# A nanobody against a NUDIX domain-containing protein

The target is a NUDIX domain-containing protein from Bacillota.

Target sequence: MNIDSIYKKFKNRNIKPEGRCIDSAVLIPIIERNNKLHILFEIRSKKLNTQPGEICFPGGKIEKYETPLESSIRETCEELNIDKSNIKIIGQTDYILTPFNLIIFPFIGQIKNIEFDNINFNSDEVDSIFTVPLQYFLNNSPDVYYIKTKLEIFEDFPFHKIQNGRFYNFRVGTYPIYFYEYKNYIIWGITARIVNNFVNILNKNI

Starting nanobody, numbered sequentially rather than by an antibody scheme: DVQLVESGGGLVQPGGSLRLSCAASESIENIISVAWYRQGPGEQRELVAVIDLLGYTRYADSVKGRFTISRDNAKNMVYLLMSNLRPEDTAVYYCNRDKRGPWGQGTQVTVSS

The two are predicted to dock like this:
Amino acid sequence: MNIDSIYKKFKNRNIKPEGRCIDSAVLIPIIERNNKLHILFEIRSKKLNTQPGEICFPGGKIEKYETPLESSIRETCEELNIDKSNIKIIGQTDYILTPFNLIIFPFIGQIKNIEFDNINFNSDEVDSIFTVPLQYFLNNSPDVYYIKTKLEIFEDFPFHKIQNGRFYNFRVGTYPIYFYEYKNYIIWGITARIVNNFVNILNKNI
Amino acid sequence: DVQLVESGGGLVQPGGSLRLSCAASESIENIISVAWYRQGPGEQRELVAVIDLLGYTRYADSVKGRFTISRDNAKNMVYLLMSNLRPEDTAVYYCNRDKRGPWGQGTQVTVSS
């Protein structure tokens, strides 16, 4: 190994997060109802293995060679049984880094040329859909609760090799969890975090 | 539908560079993505690179670090800059809208010593 080999290895790299991360994309669907803007949400099918019955946006894992935007659109079309022509991309919010090796890319899309009541969603993936007026989120801040993140250390950890052994003071993090309540819907966790960020961006314009 | 026309192919020596162009007949601002594909002799068409309307890109593993896709909305153009070309890059190159639009005639790239 010489210095020229090192230069060649680090020139023109595609920089990504170190380690293994799952990249996901979602669409924040904006739909007009009675001349007012609403955000569309899904309730996940109770048949699903992961997070059954939870409130979420359309979306999923980004496939190989798929861009995040392409993923958000494909998943939305599959889950809501709509066509690409029903979606006009507005833009994107900030992406979300989670403490669980999950990166989420939220995009904003207008649902056009189909009424909410006529959306025939894919019942294998979606239990139901609902909307919340955008104005509700503009007028109502989420409740915030904090959780602590602690390391769970396996029995084979070599405590004898580190300063203070078993008394080593590992860092503890805190992580905010947001909650919105609309009628009897509880929108919380990552979905609420995405909504909160979206609304904060809207409110930055004075 | 928007017509895409490929150009810029040619004969190049190994290690050389070439820039392919994808010209659109209308504005590309509403096209979700434009992707370059290639098809070698007797092979299936394979994805090379994609750029979407927000500027995100993806590359096939075989071309990462050597090829760069870019998009000029003002000129309705998408480009594929190919560097450090290898004989295995020899193919007809196609650009395609939304990964499902009609195929054009393509542009031939030949990498030969």

All structures and binding effects described here are computed predictions, and none has been measured.

## CDR1 and CDR2 around the target's Thr67 and Glu70

The first candidate is Ser33Tyr, in the binder's CDR1, where the serine lies against the target's Glu70 and hydrogen-bonds to it. It is predicted to bind far more weakly than the starting design, which remains the incumbent. No reliable binding arrangement emerges. A ring probably cannot fit where a small hydroxyl reaches the carboxylate.

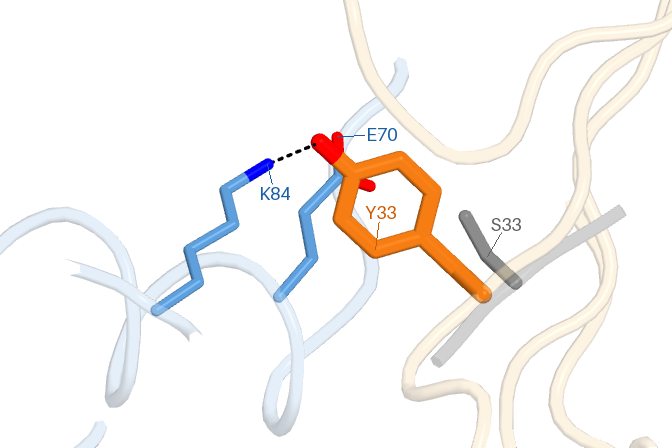
Ser33Tyr near Glu70 and Lys84, with the old side chain gray, the new one orange and the target's residues blue. The close-ups each come from a single predicted structure, whose polar contacts are dashed; the text goes by what most predictions agree on, which may be fewer bonds.

Ile32Trp replaces the neighboring CDR1 residue, which rests on Ile73 in a target helix. This candidate is predicted to bind much worse, and its placement on the target is uncertain. The broad, fused rings of tryptophan may be too much for the space.

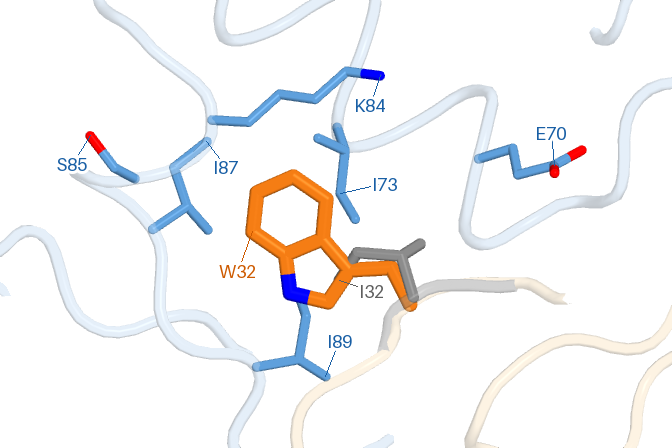
Ile32Trp beside the target's Ile73, Lys84 and Ile89.

In CDR2, Asp52Phe changes a residue that hydrogen-bonds to the target's Thr67 and touches both Thr67 and Leu69. Predicted binding is far weaker, again without a dependable model of the complex. Phenylalanine cannot keep the hydrogen bond, and its bulk probably adds to the cost.

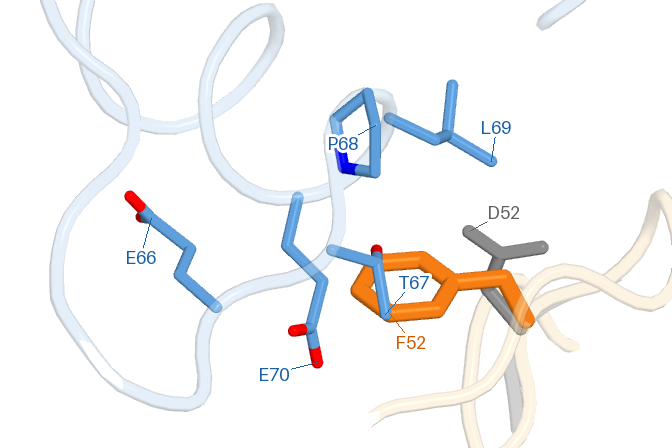
Asp52Phe, laid onto the earlier design's pose, near the target's Thr67 and Leu69.

Ser33Asn offers a polar amide in place of the hydroxyl that bonds to the target's Glu70. The candidate is predicted to bind far worse and finds no convincing position. Since tyrosine and asparagine can both donate hydrogen bonds, the site seems to need serine's small size and short reach as well.

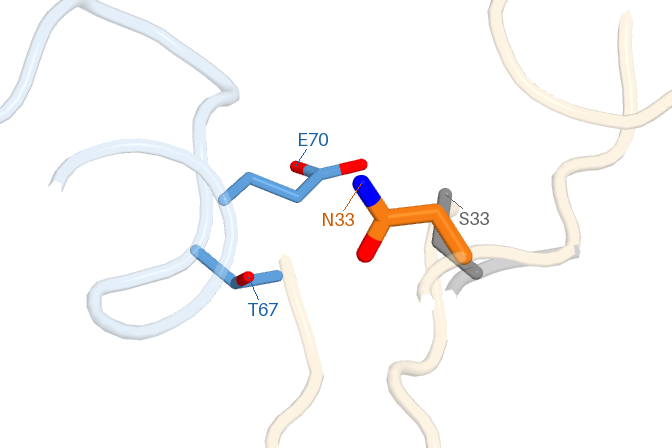
Ser33Asn, laid onto the earlier design's pose, beside the target's Thr67 and Glu70.

Tyr56Leu alters a CDR2 residue that lies across the target's Thr67, Pro68, Gln92 and Phe107 and hydrogen-bonds to Gln92. Predicted binding is essentially unchanged, so tyrosine stays. Leucine loses Gln92 but keeps the other partners, while the binder's Ile32 gains contact with the target's Lys84. Nonpolar coverage may matter more here than the hydrogen bond.

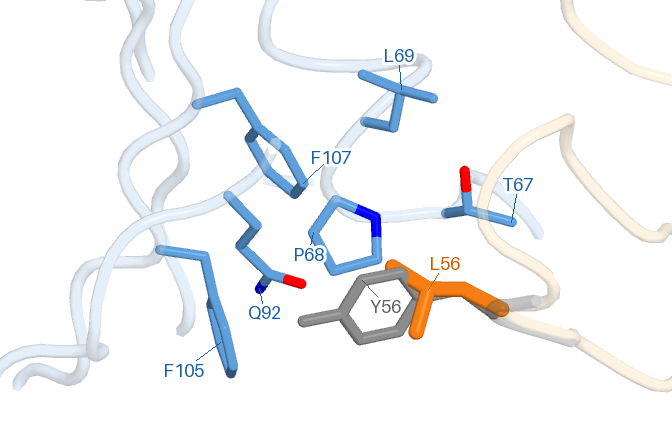
Tyr56Leu among the target's Thr67, Pro68, Gln92 and Phe107.

## The surroundings of the target's Lys84

Arg100Thr changes a CDR3 arginine that leans on the target's Lys84, bringing positive charges close together. It is predicted to bind more tightly and becomes the incumbent. Threonine only grazes the lysine, so the gain probably comes from relieving repulsion.

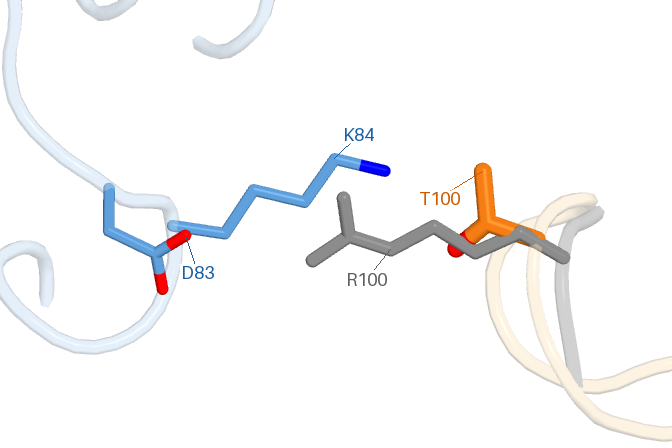
Arg100Thr near the target's Asp83 and Lys84.

On this new background, Ile32Tyr puts a single aromatic ring where isoleucine meets the target's Ile73. The candidate is predicted to bind about as well as the incumbent and is not kept. Tyrosine retains Ile73, reaches Lys84 and Ile89, and hydrogen-bonds to the target backbone at Lys84 and Ile87. The site evidently admits a ring narrower than tryptophan's, though the cost of burying polar groups may cancel the added bonds.

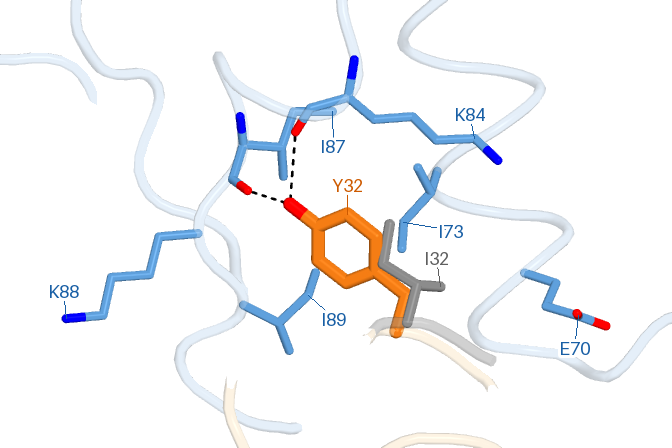
Ile32Tyr among the target's Ile73, Lys84, Ile87 and Ile89.

Asp98Ser shortens and neutralizes a CDR3 residue that only brushes the target's Lys84 in the incumbent. It is predicted to bind much more weakly, with no trustworthy arrangement of the complex. So faint a contact does not explain the loss. The aspartate may shape CDR3 or attract the lysine from a distance.

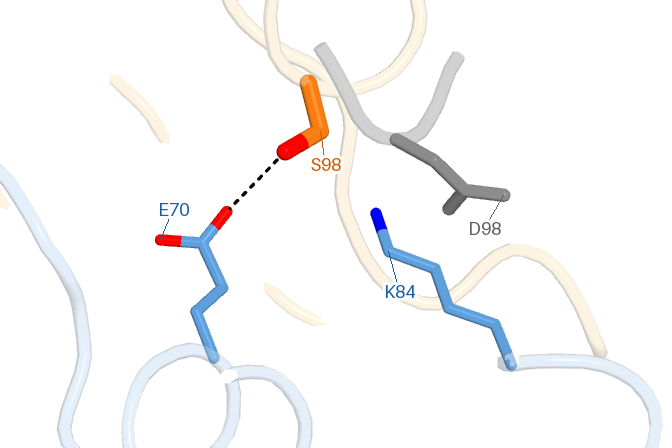
Asp98Ser near the target's Glu70 and Lys84.

## Around the rim of the interface

Val34Ile enlarges a CDR1 residue that has no lasting contact with the target. Predicted binding holds level, and valine is retained. Isoleucine makes no consistent contact either, and the nanobody seems simply to absorb the extra methylene.

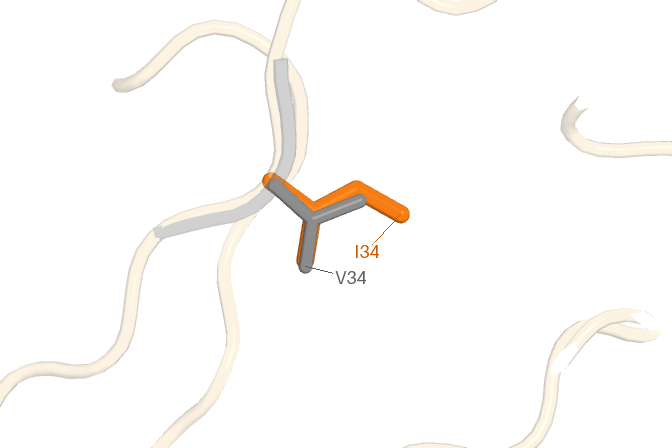
Val34Ile, with no target residue close enough to be drawn.

Tyr59Arg, in CDR2, replaces a ring that skims the target's Tyr65. This candidate is predicted to bind worse and is set aside. Arginine makes only glancing contact with Asn14 and Tyr65, and the binder's Leu54 loses a contact it had with the target's Gln92. The swap may shift CDR2, although the contacts leave the cause unclear.

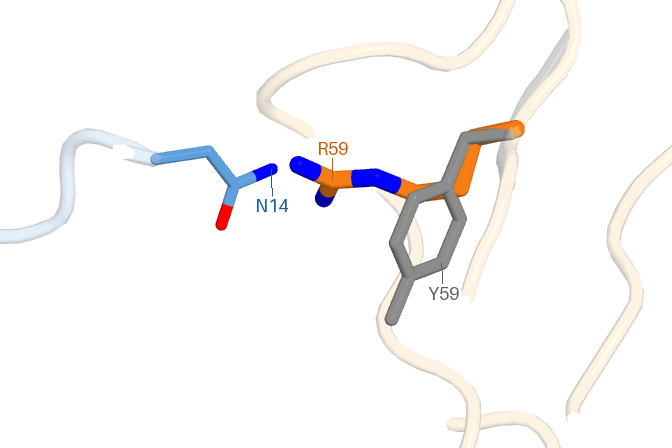
Tyr59Arg near the target's Asn14.

Lys99Arg exchanges one cation for another in CDR3. The lysine lies against the target's Glu70, forms a salt bridge with it and hydrogen-bonds to the backbone of Tyr65. The candidate is predicted to bind better and takes over as the incumbent. Arginine keeps the salt bridge and the hydrogen bond without adding a partner. Its flat guanidinium, with several donors, may serve both with better geometry.

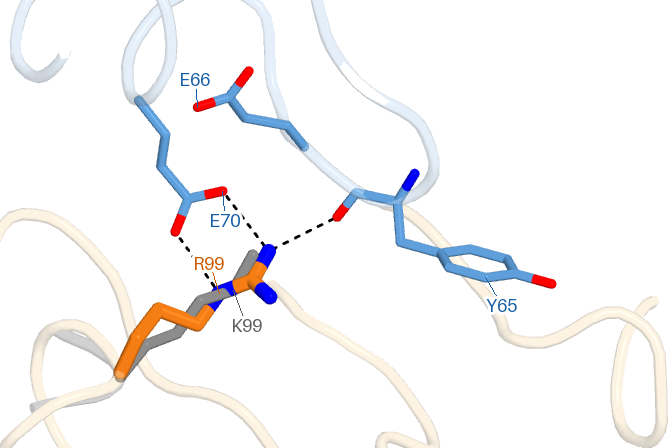
Lys99Arg beside the target's Tyr65, Glu66 and Glu70.

Asn30Trp brings a large ring to a CDR1 position that is in only marginal contact with the target's Lys88. The variant is predicted to bind far more weakly, and asparagine stays. Tryptophan finds no steady partner on the target. The contacts do not account for so large a drop, which might reflect a change in the shape of CDR1.

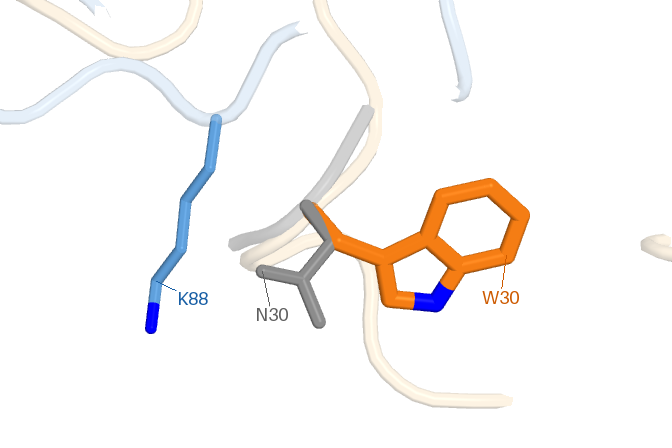
Asn30Trp near the target's Lys88.

## CDR2 and the target's strands

Leu54Phe alters the CDR2 residue that sits against the target's Leu69, Gln92 and Phe107. It is predicted to bind more tightly and becomes the incumbent. Phenylalanine keeps those partners and extends to Ile89 and Gly91, while the binder's Ile32 gains contact with Leu69. The ring probably fills this largely nonpolar surface between helix and strands more completely, helped by the room that Gly91 leaves.

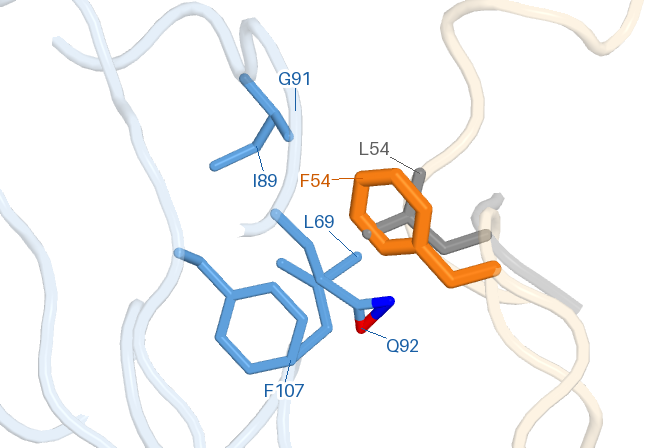
Leu54Phe among the target's Leu69, Ile89, Gly91, Gln92 and Phe107.

Thr57Ile changes a CDR2 residue that makes no regular contact with the target. The candidate is predicted to bind no better and no worse, leaving the incumbent in place. Isoleucine also stays clear of the target, so its nonpolar surface presumably has nothing to cover.

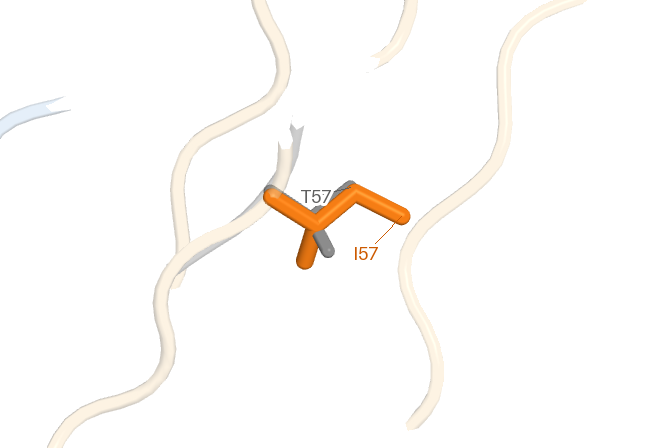
Thr57Ile, with no target residue within drawing range.

## CDR3 and the tip of CDR2

Thr100Glu places a negative charge where threonine grazes the target's Lys84. Predicted binding is comparable to the incumbent's, and threonine is kept. Glutamate does form a salt bridge with the lysine. Such a pair may gain little when both flexible side chains must give up water and freedom of movement.

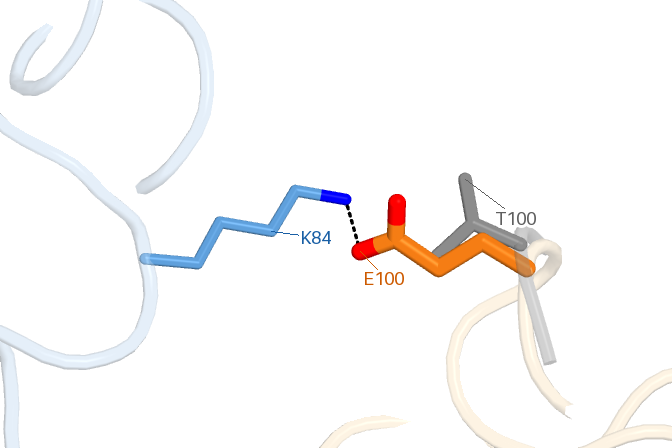
Thr100Glu beside the target's Lys84.

Arg99Gly removes the side chain that pairs with the target's Glu70 and bonds to the Tyr65 backbone. It is predicted to bind more weakly, so arginine remains. Glycine holds no persistent contact with the target. The lost interactions are the likely cause, and a looser CDR3 could contribute.

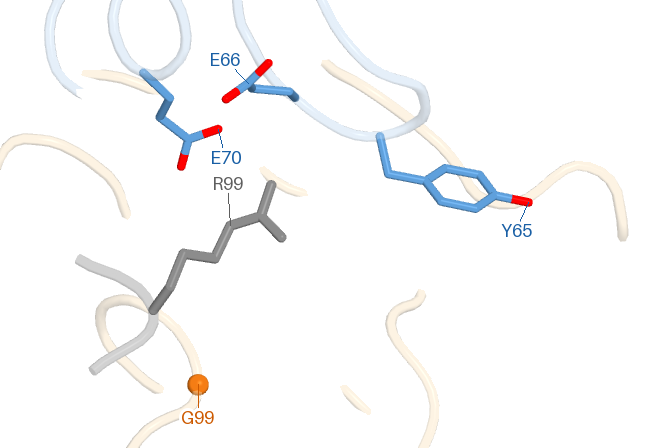
Arg99Gly near the target's Tyr65, Glu66 and Glu70.

Leu53Met substitutes a flexible chain for the CDR2 leucine that now rests on the target's Ile89. The prediction shows no real change in binding, and the swap is not adopted. Methionine touches Leu69 as well as Ile89, but the two nonpolar side chains seem to cover this spot equally well.

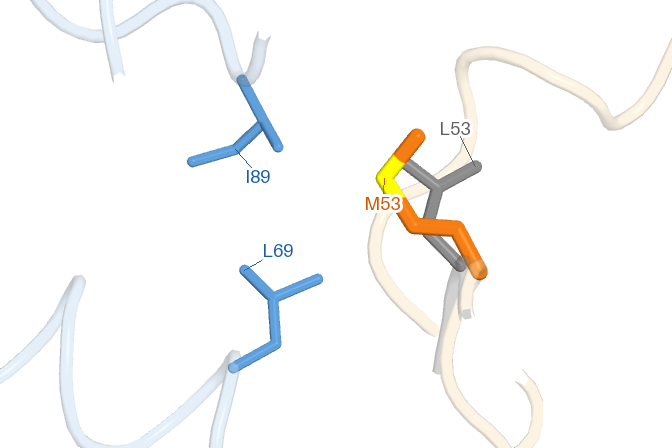
Leu53Met beside the target's Leu69 and Ile89.

Thr100Asn tries another neutral, polar residue in place of the threonine that lightly touches the target's Lys84. It is predicted to bind on a par with the incumbent, which stands. Asparagine has no stable target contact. The similar results for threonine, glutamate and asparagine suggest that what matters at this position is being rid of arginine's positive charge.

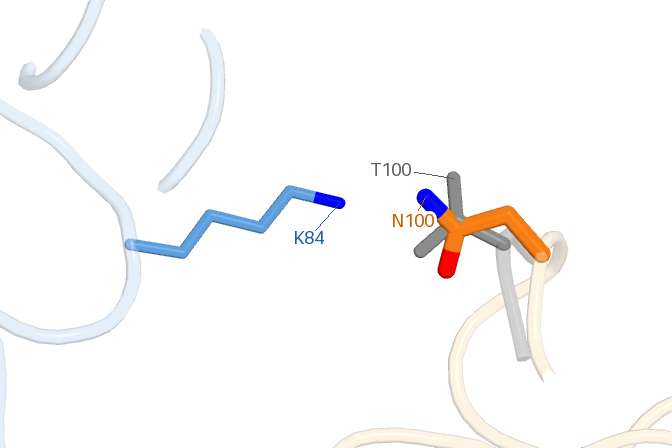
Thr100Asn near the target's Lys84.

## The resulting interface

The best design overall carries Leu54Phe/Lys99Arg/Arg100Thr. It is predicted to bind far better than the starting nanobody, and its interface is modelled with confidence.

Final sequence: DVQLVESGGGLVQPGGSLRLSCAASESIENIISVAWYRQGPGEQRELVAVIDLFGYTRYADSVKGRFTISRDNAKNMVYLLMSNLRPEDTAVYYCNRDRTGPWGQGTQVTVSS

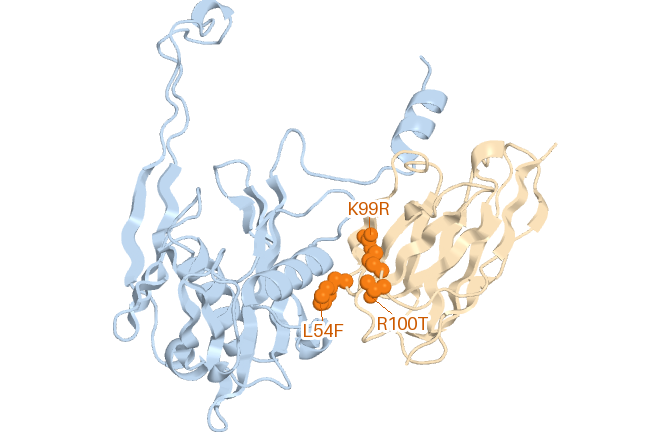
The whole final complex, with the target pale blue, the binder pale orange and the side chains that differ from the start as orange spheres.

## What this target wants from a binder

The predictions favor nonpolar coverage of the target's Leu69, Ile73, Ile89 and Phe107, supplied by binder positions 32, 53, 54 and 56. Phenylalanine is preferred to leucine at 54. The others allow some choice: isoleucine or tyrosine at 32, leucine or methionine at 53, and tyrosine or leucine at 56.

Around the target's Thr67 and Glu70, the predictions favor closely fitted polar groups. These are the binder's small Ser33, its hydrogen-bonding Asp52, and a cation at 99, preferably arginine, that links Glu70 to the Tyr65 backbone. In the model, the binder's Leu47, Val50, Arg58 and Asp61 also hold the target loop from Lys64 to Thr67, though no swap tests them.

Near the target's Lys84, the predictions favor keeping the binder's Asp98, whose backbone bonds to that lysine in the final model, and using a neutral or acidic residue at 100. They disfavor arginine at 100 or 59, larger side chains at 33, phenylalanine at 52, tryptophan at 30 or 32, and glycine at 99. Residues with little direct contact, such as the binder's Asn30 and Tyr59, can still be costly to change, and an added hydrogen bond or salt bridge does not by itself improve predicted binding.